A helical minibinder against a YceI-like protein

A histidine, whose ring can both donate and accept hydrogen bonds, sits beside a leucine on one loop of this binding site. The target was the lipid/polyisoprenoid-binding YceI-like domain-containing protein of a Cyclobacteriaceae bacterium, and the binder was an 82-residue minibinder. All structures and binding effects described here came from computation, not measurement.

Target sequence: MKNILFLTLALIFGTSINSSAQKFNIDNEISSLTIFGTSTLHDWKLNAEKIIGNAEFEITGKKLKSIKALSIEVPVEPMKSGLDAIDSHMRTAMTANNSSVVTFILKEVTMLAQNTIGGYTVQANGNITIIKNTKPVALQATIEMKDDGSIRIFGETHINMTDYGVAPPQAEMGSIKTEDEVKVVFDVVFVK

Starting binder sequence: SEEEEVEELFRRSIIPLVRLKKEMKKNGKKPSRSKIRKVLRVVKEDLGELYRIYEENKDPKIFFYIQFLAIELAKIEKYAQQ

Co-folded model of the target and the binder:
Amino acid sequence: MKNILFLTLALIFGTSINSSAQKFNIDNEISSLTIFGTSTLHDWKLNAEKIIGNAEFEITGKKLKSIKALSIEVPVEPMKSGLDAIDSHMRTAMTANNSSVVTFILKEVTMLAQNTIGGYTVQANGNITIIKNTKPVALQATIEMKDDGSIRIFGETHINMTDYGVAPPQAEMGSIKTEDEVKVVFDVVFVK
Amino acid sequence: SEEEEVEELFRRSIIPLVRLKKEMKKNGKKPSRSKIRKVLRVVKEDLGELYRIYEENKDPKIFFYIQFLAIELAKIEKYAQQ
């Protein structure tokens, strides 16, 4: 009688815990990244055609415990303006797509707070590299743990093009110019 | 330098485009079709040259010069259809 009860309790407790880090990759088909900018003449945007990334999440049950690693790469050349005439001109003039990439590499999670079931706010430090220029960035994002086991990370951040050695276009002593600050809006989905 | 060449191509194209846009928005006569075609031809040639320079190094800042010109070119083409 007593030995059967202890075996039942042991089986219940023995099935409940997995705390190892798990490897995920971005699903490009359901992810997006858009860069928004302004100028004295127009607003503009660029949509990433391809987003490559991987992450390592520590998950216990259905709870996100930590982010062990995360990297995202965005090839520059496949980006599109979303205007048919512009995209047609670009397609006509281009000959190769060995493109530069924009890279984000996570360095440190400074805050990870659960705000809903499966919902988190994260603050992190990382490095953005554009061509040869790497700069530290601090950002905040929202994390959603999906029922199918995928992990959605979305938010926005602002960067200055001149920090990366990118001089914004200008003419007429600055009366025609692109503004230095751009907004990066991301919505990326990681899958196993 | 390459940066000076890119800036000159941009200036050479964007200034006439902006002036043409202002003329098209004034009350009174539109610019002639001949004037519009001349400006558009120069801008399209300069875009082609900027793309050739971009292909040499894939520098994102050259892409932004191309993007700026292409947006303004598309606006002028749209206005010219009215």

The binder lay against the site mainly through its third helix. The starting design served as the running best until a variant surpassed it.

The first trial changed binder lysine 58 to arginine. This loop lysine touched target Asn98 and Ser99, and its backbone hydrogen-bonded to Ser100. The edited binder was predicted to bind less strongly. It could not be placed reliably on the target, so no contacts explained why keeping the charge was insufficient.

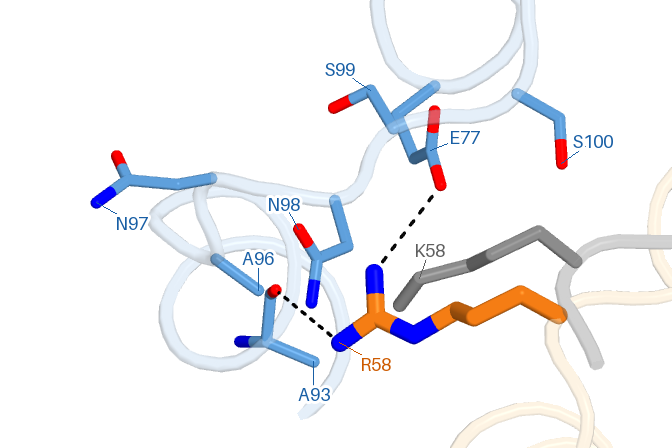
Lysine 58 to arginine near target Asn98, Ser99 and Ser100, with the old side chain gray, the new one orange and target residues blue. These views use one predicted model apiece and draw its polar contacts as dashes; the text follows the consensus of the predictions, so the two can differ.

The next replacement, glutamate 72 to leucine, fell in the third helix, where the glutamate touched target Leu41 and hydrogen-bonded to His42. The modelled interface was plausibly less stable, and its arrangement was uncertain. A leucine side chain cannot hydrogen-bond, which may have left the histidine without a partner.

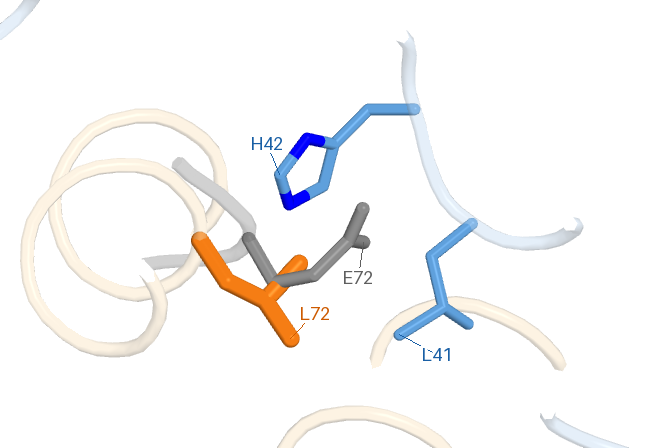
Glutamate 72 to leucine beside target Leu41 and His42.

Proline 60 to aspartate altered a residue early in the same helix that rested against target Ile130 and Ile131. Against the running best, this variant lost on predicted affinity. No dependable structure emerged, but placing a charge against isoleucines was probably costly.

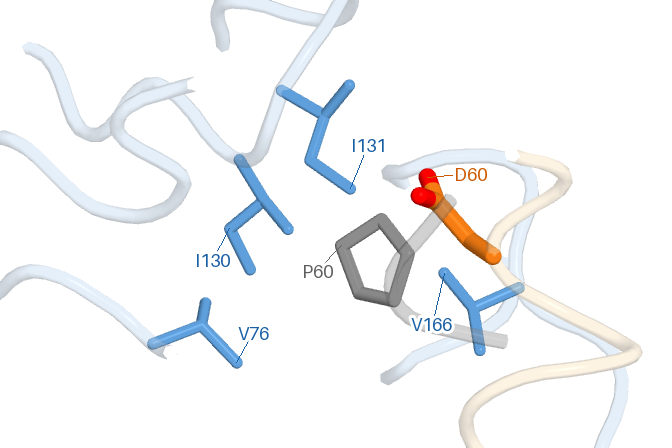
Proline 60 to aspartate near target Ile130 and Ile131.

Glutamate 72 to threonine revisited the contact with target Leu41 and His42. Computed affinity stood above that of the running best, and the replacement was kept. Thr72 retained the hydrogen bond to His42, while binder Lys75 joined it against the ring and binder Phe68 reached target Trp44. A shorter polar side chain apparently satisfied the histidine while letting its neighbors settle closer.

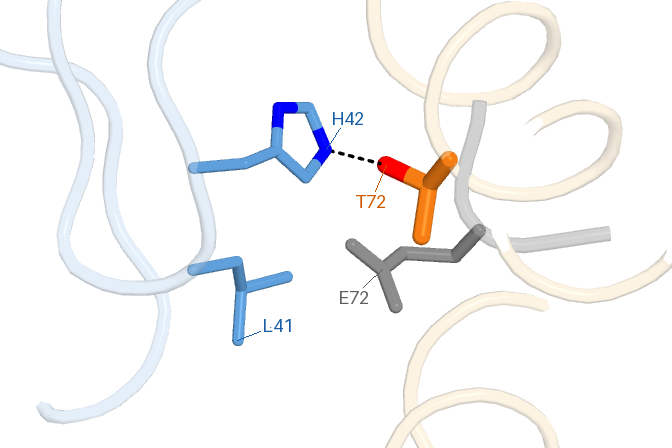
Glutamate 72 to threonine beside target Leu41 and His42.

Phenylalanine 63 to leucine changed a third-helix residue that now lay against target Val76 and Glu77. The leucine form was predicted to perform worse than the running best. Its position on the target was unresolved, though a smaller, nonaromatic side chain may have filled the space poorly.

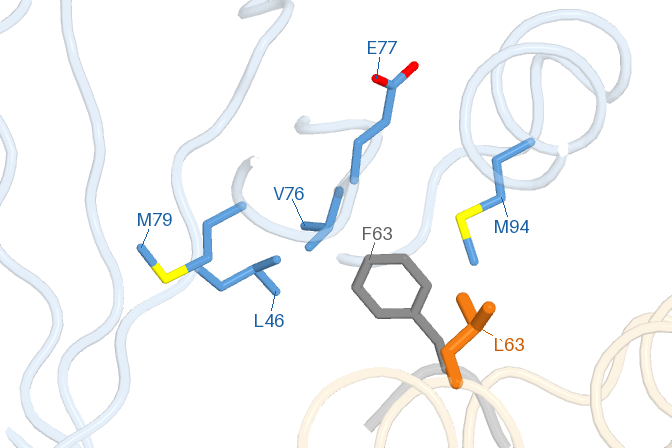
Phenylalanine 63 to leucine near target Leu46, Val76 and Glu77.

One trial combined proline 60 to leucine with phenylalanine 63 to tryptophan. The proline touched target Ser100, Ile130 and Ile131, and the phenylalanine Val76 and Glu77. This binder was expected to bind far more strongly, and both replacements were carried forward. Leu60 met target Val76 and Ile131, Trp63 spread across Leu46, Val76 and Met79, and binder Tyr54 gained a hydrogen bond to target Glu77. The larger side chains probably covered this hydrophobic surface more fully, although the trial could not divide the credit.

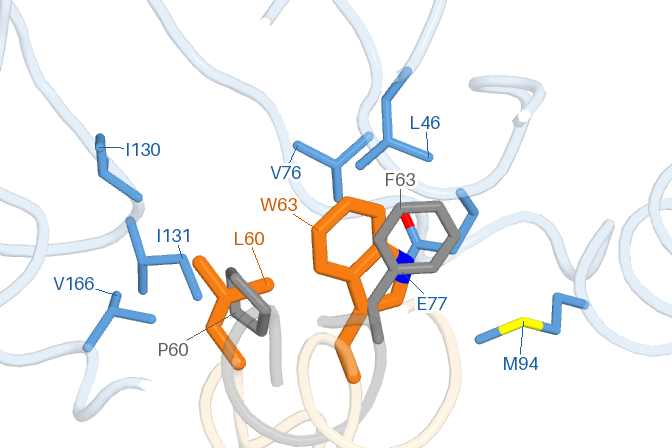
Proline 60 to leucine and phenylalanine 63 to tryptophan among target Leu46, Val76 and Ile131.

Tryptophan 63 to methionine exchanged the ring lying on target Leu46, Val76 and Met79 for a flexible chain. The predicted interface was far less stable. Met63 touched only target Pro78, the bond from binder Tyr54 to Glu77 disappeared, and binder Phe64 left target Trp44. As with leucine earlier, hydrophobicity alone seemed unable to stand in for a broad aromatic ring.

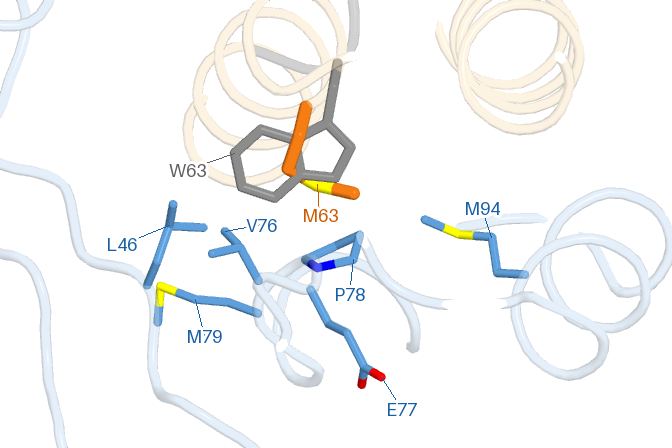
Tryptophan 63 to methionine near target Leu46, Val76, Pro78 and Met79.

In the second helix, tyrosine 51 to lysine replaced a residue that rested on target Ala93 and Met94 and hydrogen-bonded to their backbone. The variant roughly tied the running best on predicted affinity and was not adopted. Lys51 merely grazed target His89 and Met90, suggesting that the tyrosine's contacts had contributed little net stability.

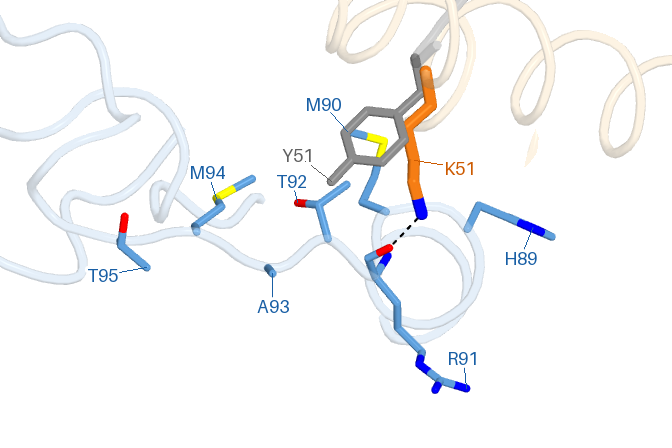
Tyrosine 51 to lysine near target His89, Met90, Ala93 and Met94.

Leucine 60 to serine put a small polar group where the leucine met target Val76 and Ile131. Modelled affinity fell below that of the running best. Ser60 kept Ile131 and hydrogen-bonded to target Asn133 and the backbone of Tyr164, but it lost Val76, and binder Tyr54 parted from Glu77. The new bonds apparently did not repay the lost packing.

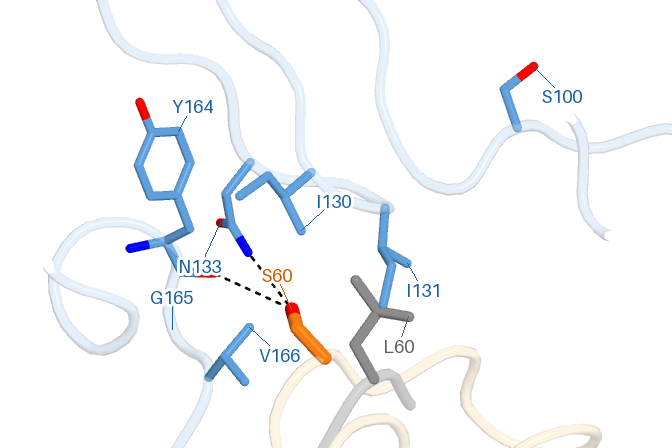
Leucine 60 to serine near target Ile131, Asn133 and Tyr164.

Leucine 60 to asparagine was paired with glutamine 67 to phenylalanine, also in the third helix. The leucine touched target Val76 and Ile131, and the glutamine Leu46. In the prediction, this form performed worse than the running best. Phe67 added target Trp44, but Asn60 lost Val76 and binder Tyr54 again left Glu77. The resemblance to the serine variant suggested that polarity at position 60 contributed, though neither replacement was tested alone.

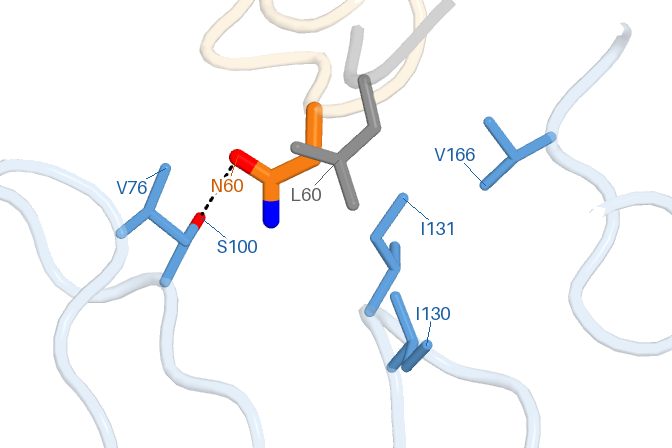
Leucine 60 to asparagine near target Val76 and Ile131.

Alanine 74 to serine added a hydroxyl late in the third helix, against target Leu83 and Ile86. The binder was predicted to bind about as strongly as before, and the alanine stayed. Ser74 kept only Leu83, while binder Arg11 formed a distant salt bridge with target Glu172. The position seemed to tolerate either small residue.

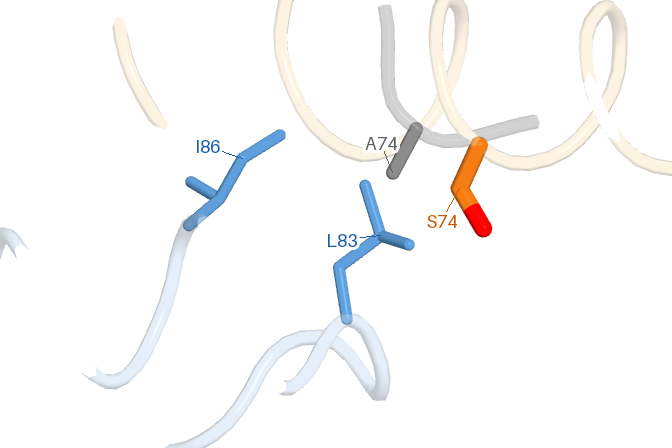
Alanine 74 to serine beside target Leu83 and Ile86.

Lysine 75 to methionine removed the charge from the neighboring residue, which leaned on target His42. The computed interface was plausibly as stable as before, and the running best was unchanged. Met75 made the same contact, so the length of the side chain probably mattered more than its charge.

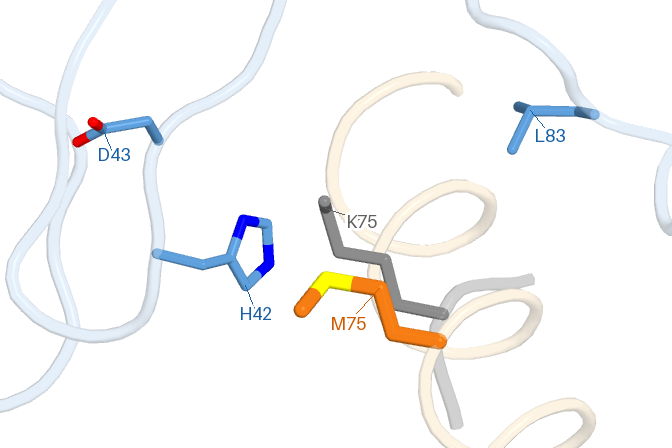
Lysine 75 to methionine beside target His42.

Tryptophan 63 to phenylalanine came together with phenylalanine 68 to glutamate. The tryptophan covered target Leu46, Val76 and Met79, while binder Phe68 sat among target Ser39, Leu41, His42, Trp44, Pro169 and Thr178. The variant lost heavily to the running best on predicted affinity. Phe63 traded Met79 for Met90, and Glu68 hydrogen-bonded to Ser39, His42 and Thr178 but gave up the nonpolar contacts. Burying a carboxylate and shrinking the ring at position 63 could each have contributed.

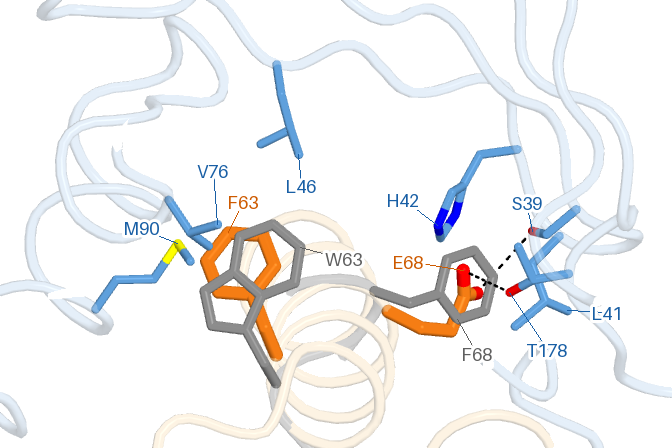
Tryptophan 63 to phenylalanine and phenylalanine 68 to glutamate near target Ser39, His42, Leu46, Val76 and Thr178.

Isoleucine 15 to asparagine, in the first helix, accompanied tyrosine 51 to leucine. The isoleucine touched target Glu172, and the tyrosine Ala93 and Met94. Predicted affinity stood below that of the running best. Leu51 moved to target His89 and Met90, Asn15 found no lasting partner, and binder Phe10 and Ile14 lost contacts. Since position 51 had tolerated lysine, a loosened first helix was a reasonable but unproven explanation.

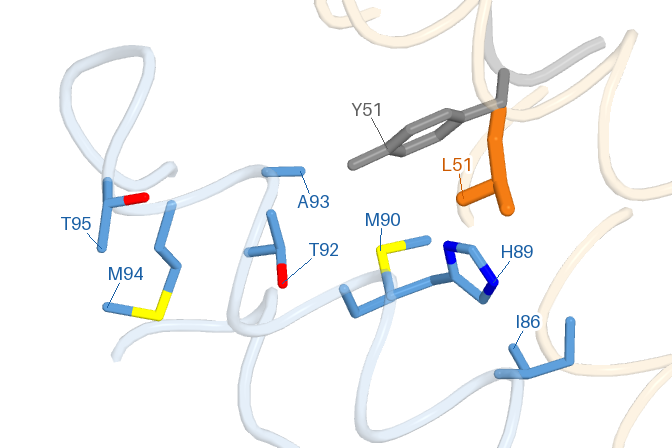
Tyrosine 51 to leucine near target His89, Met90, Ala93 and Met94.

Lysine 61 to serine shortened a third-helix residue that touched target Ala167. This form was computed to perform better than the running best and replaced it. Ser61 kept the contact and added a hydrogen bond to the backbone of Ala167. Elsewhere, binder Arg11 paired with target Glu172 and binder Tyr54 bonded to target Ser100. The short hydroxyl probably suited the nearby backbone better than a long, mobile lysine.

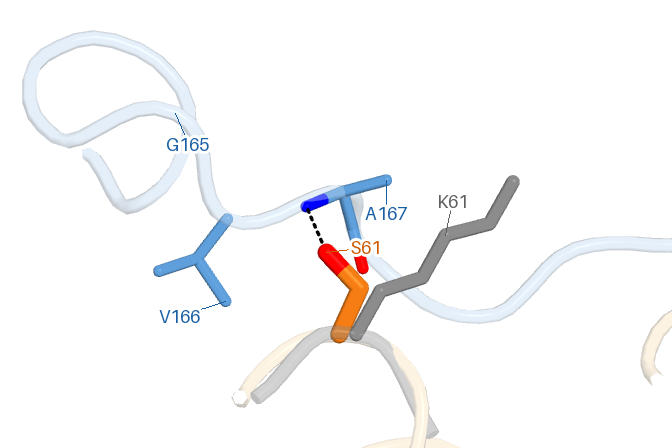
Lysine 61 to serine beside target Val166 and Ala167.

Threonine 72 to valine swapped a methyl for the hydroxyl of the residue hydrogen-bonded to target His42. The binder was predicted to bind far less strongly. Val72 only brushed Leu41 and His42, and binder Phe68 lost target Trp44. Because valine and threonine are nearly the same shape, this comparison pointed to the hydrogen bond, in agreement with the leucine result.

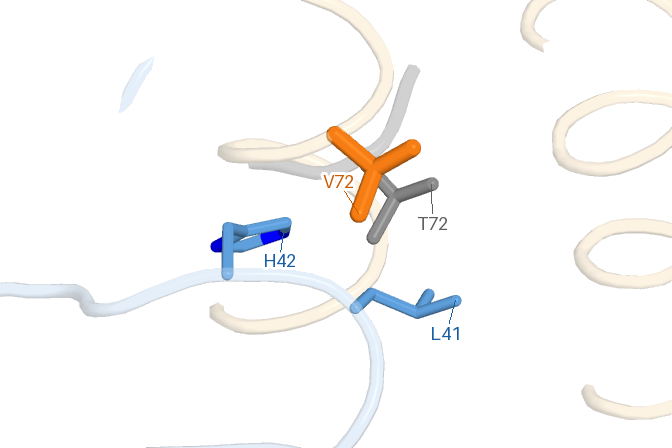
Threonine 72 to valine beside target Leu41 and His42.

The best design overall carried Leu60, Ser61, Trp63 and Thr72. It was predicted to bind far better than the start, with a confidently modelled interface.

Final binder sequence: SEEEEVEELFRRSIIPLVRLKKEMKKNGKKPSRSKIRKVLRVVKEDLGELYRIYEENKDLSIWFYIQFLAITLAKIEKYAQQ

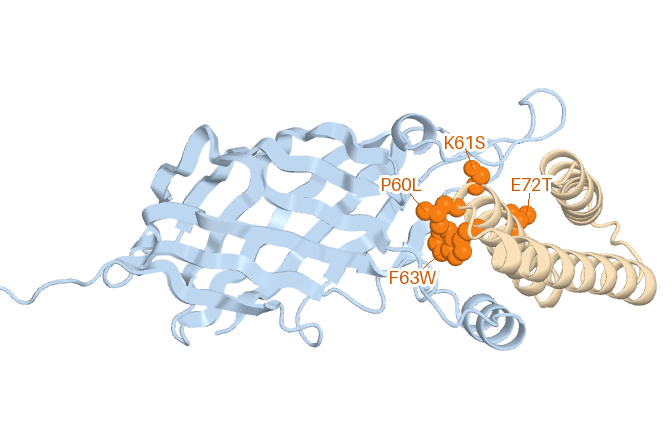
The final complex, with the target pale blue, the binder pale orange and side chains that differ from the start as orange spheres.

For this target, the predictions favored a third helix with a hydrophobic center and small hydrogen-bonding residues on either side. Binder position 60 did best with leucine against target Val76 and Ile131, and position 63 with tryptophan over Leu46, Val76 and Met79. Binder Phe64 and Phe68 covered target Trp44 and Pro169, although neither was varied alone. Serine at 61 suited the backbone of target Ala167, and threonine at 72 suited His42, while positions 51, 74 and 75 tolerated the single replacements tried. The predictions argued against arginine at 58, polar residues at 60, nonaromatic residues at 63, nonpolar residues at 72 and, less certainly, a charge at 68. New hydrogen bonds did not appear to make up for lost hydrophobic packing.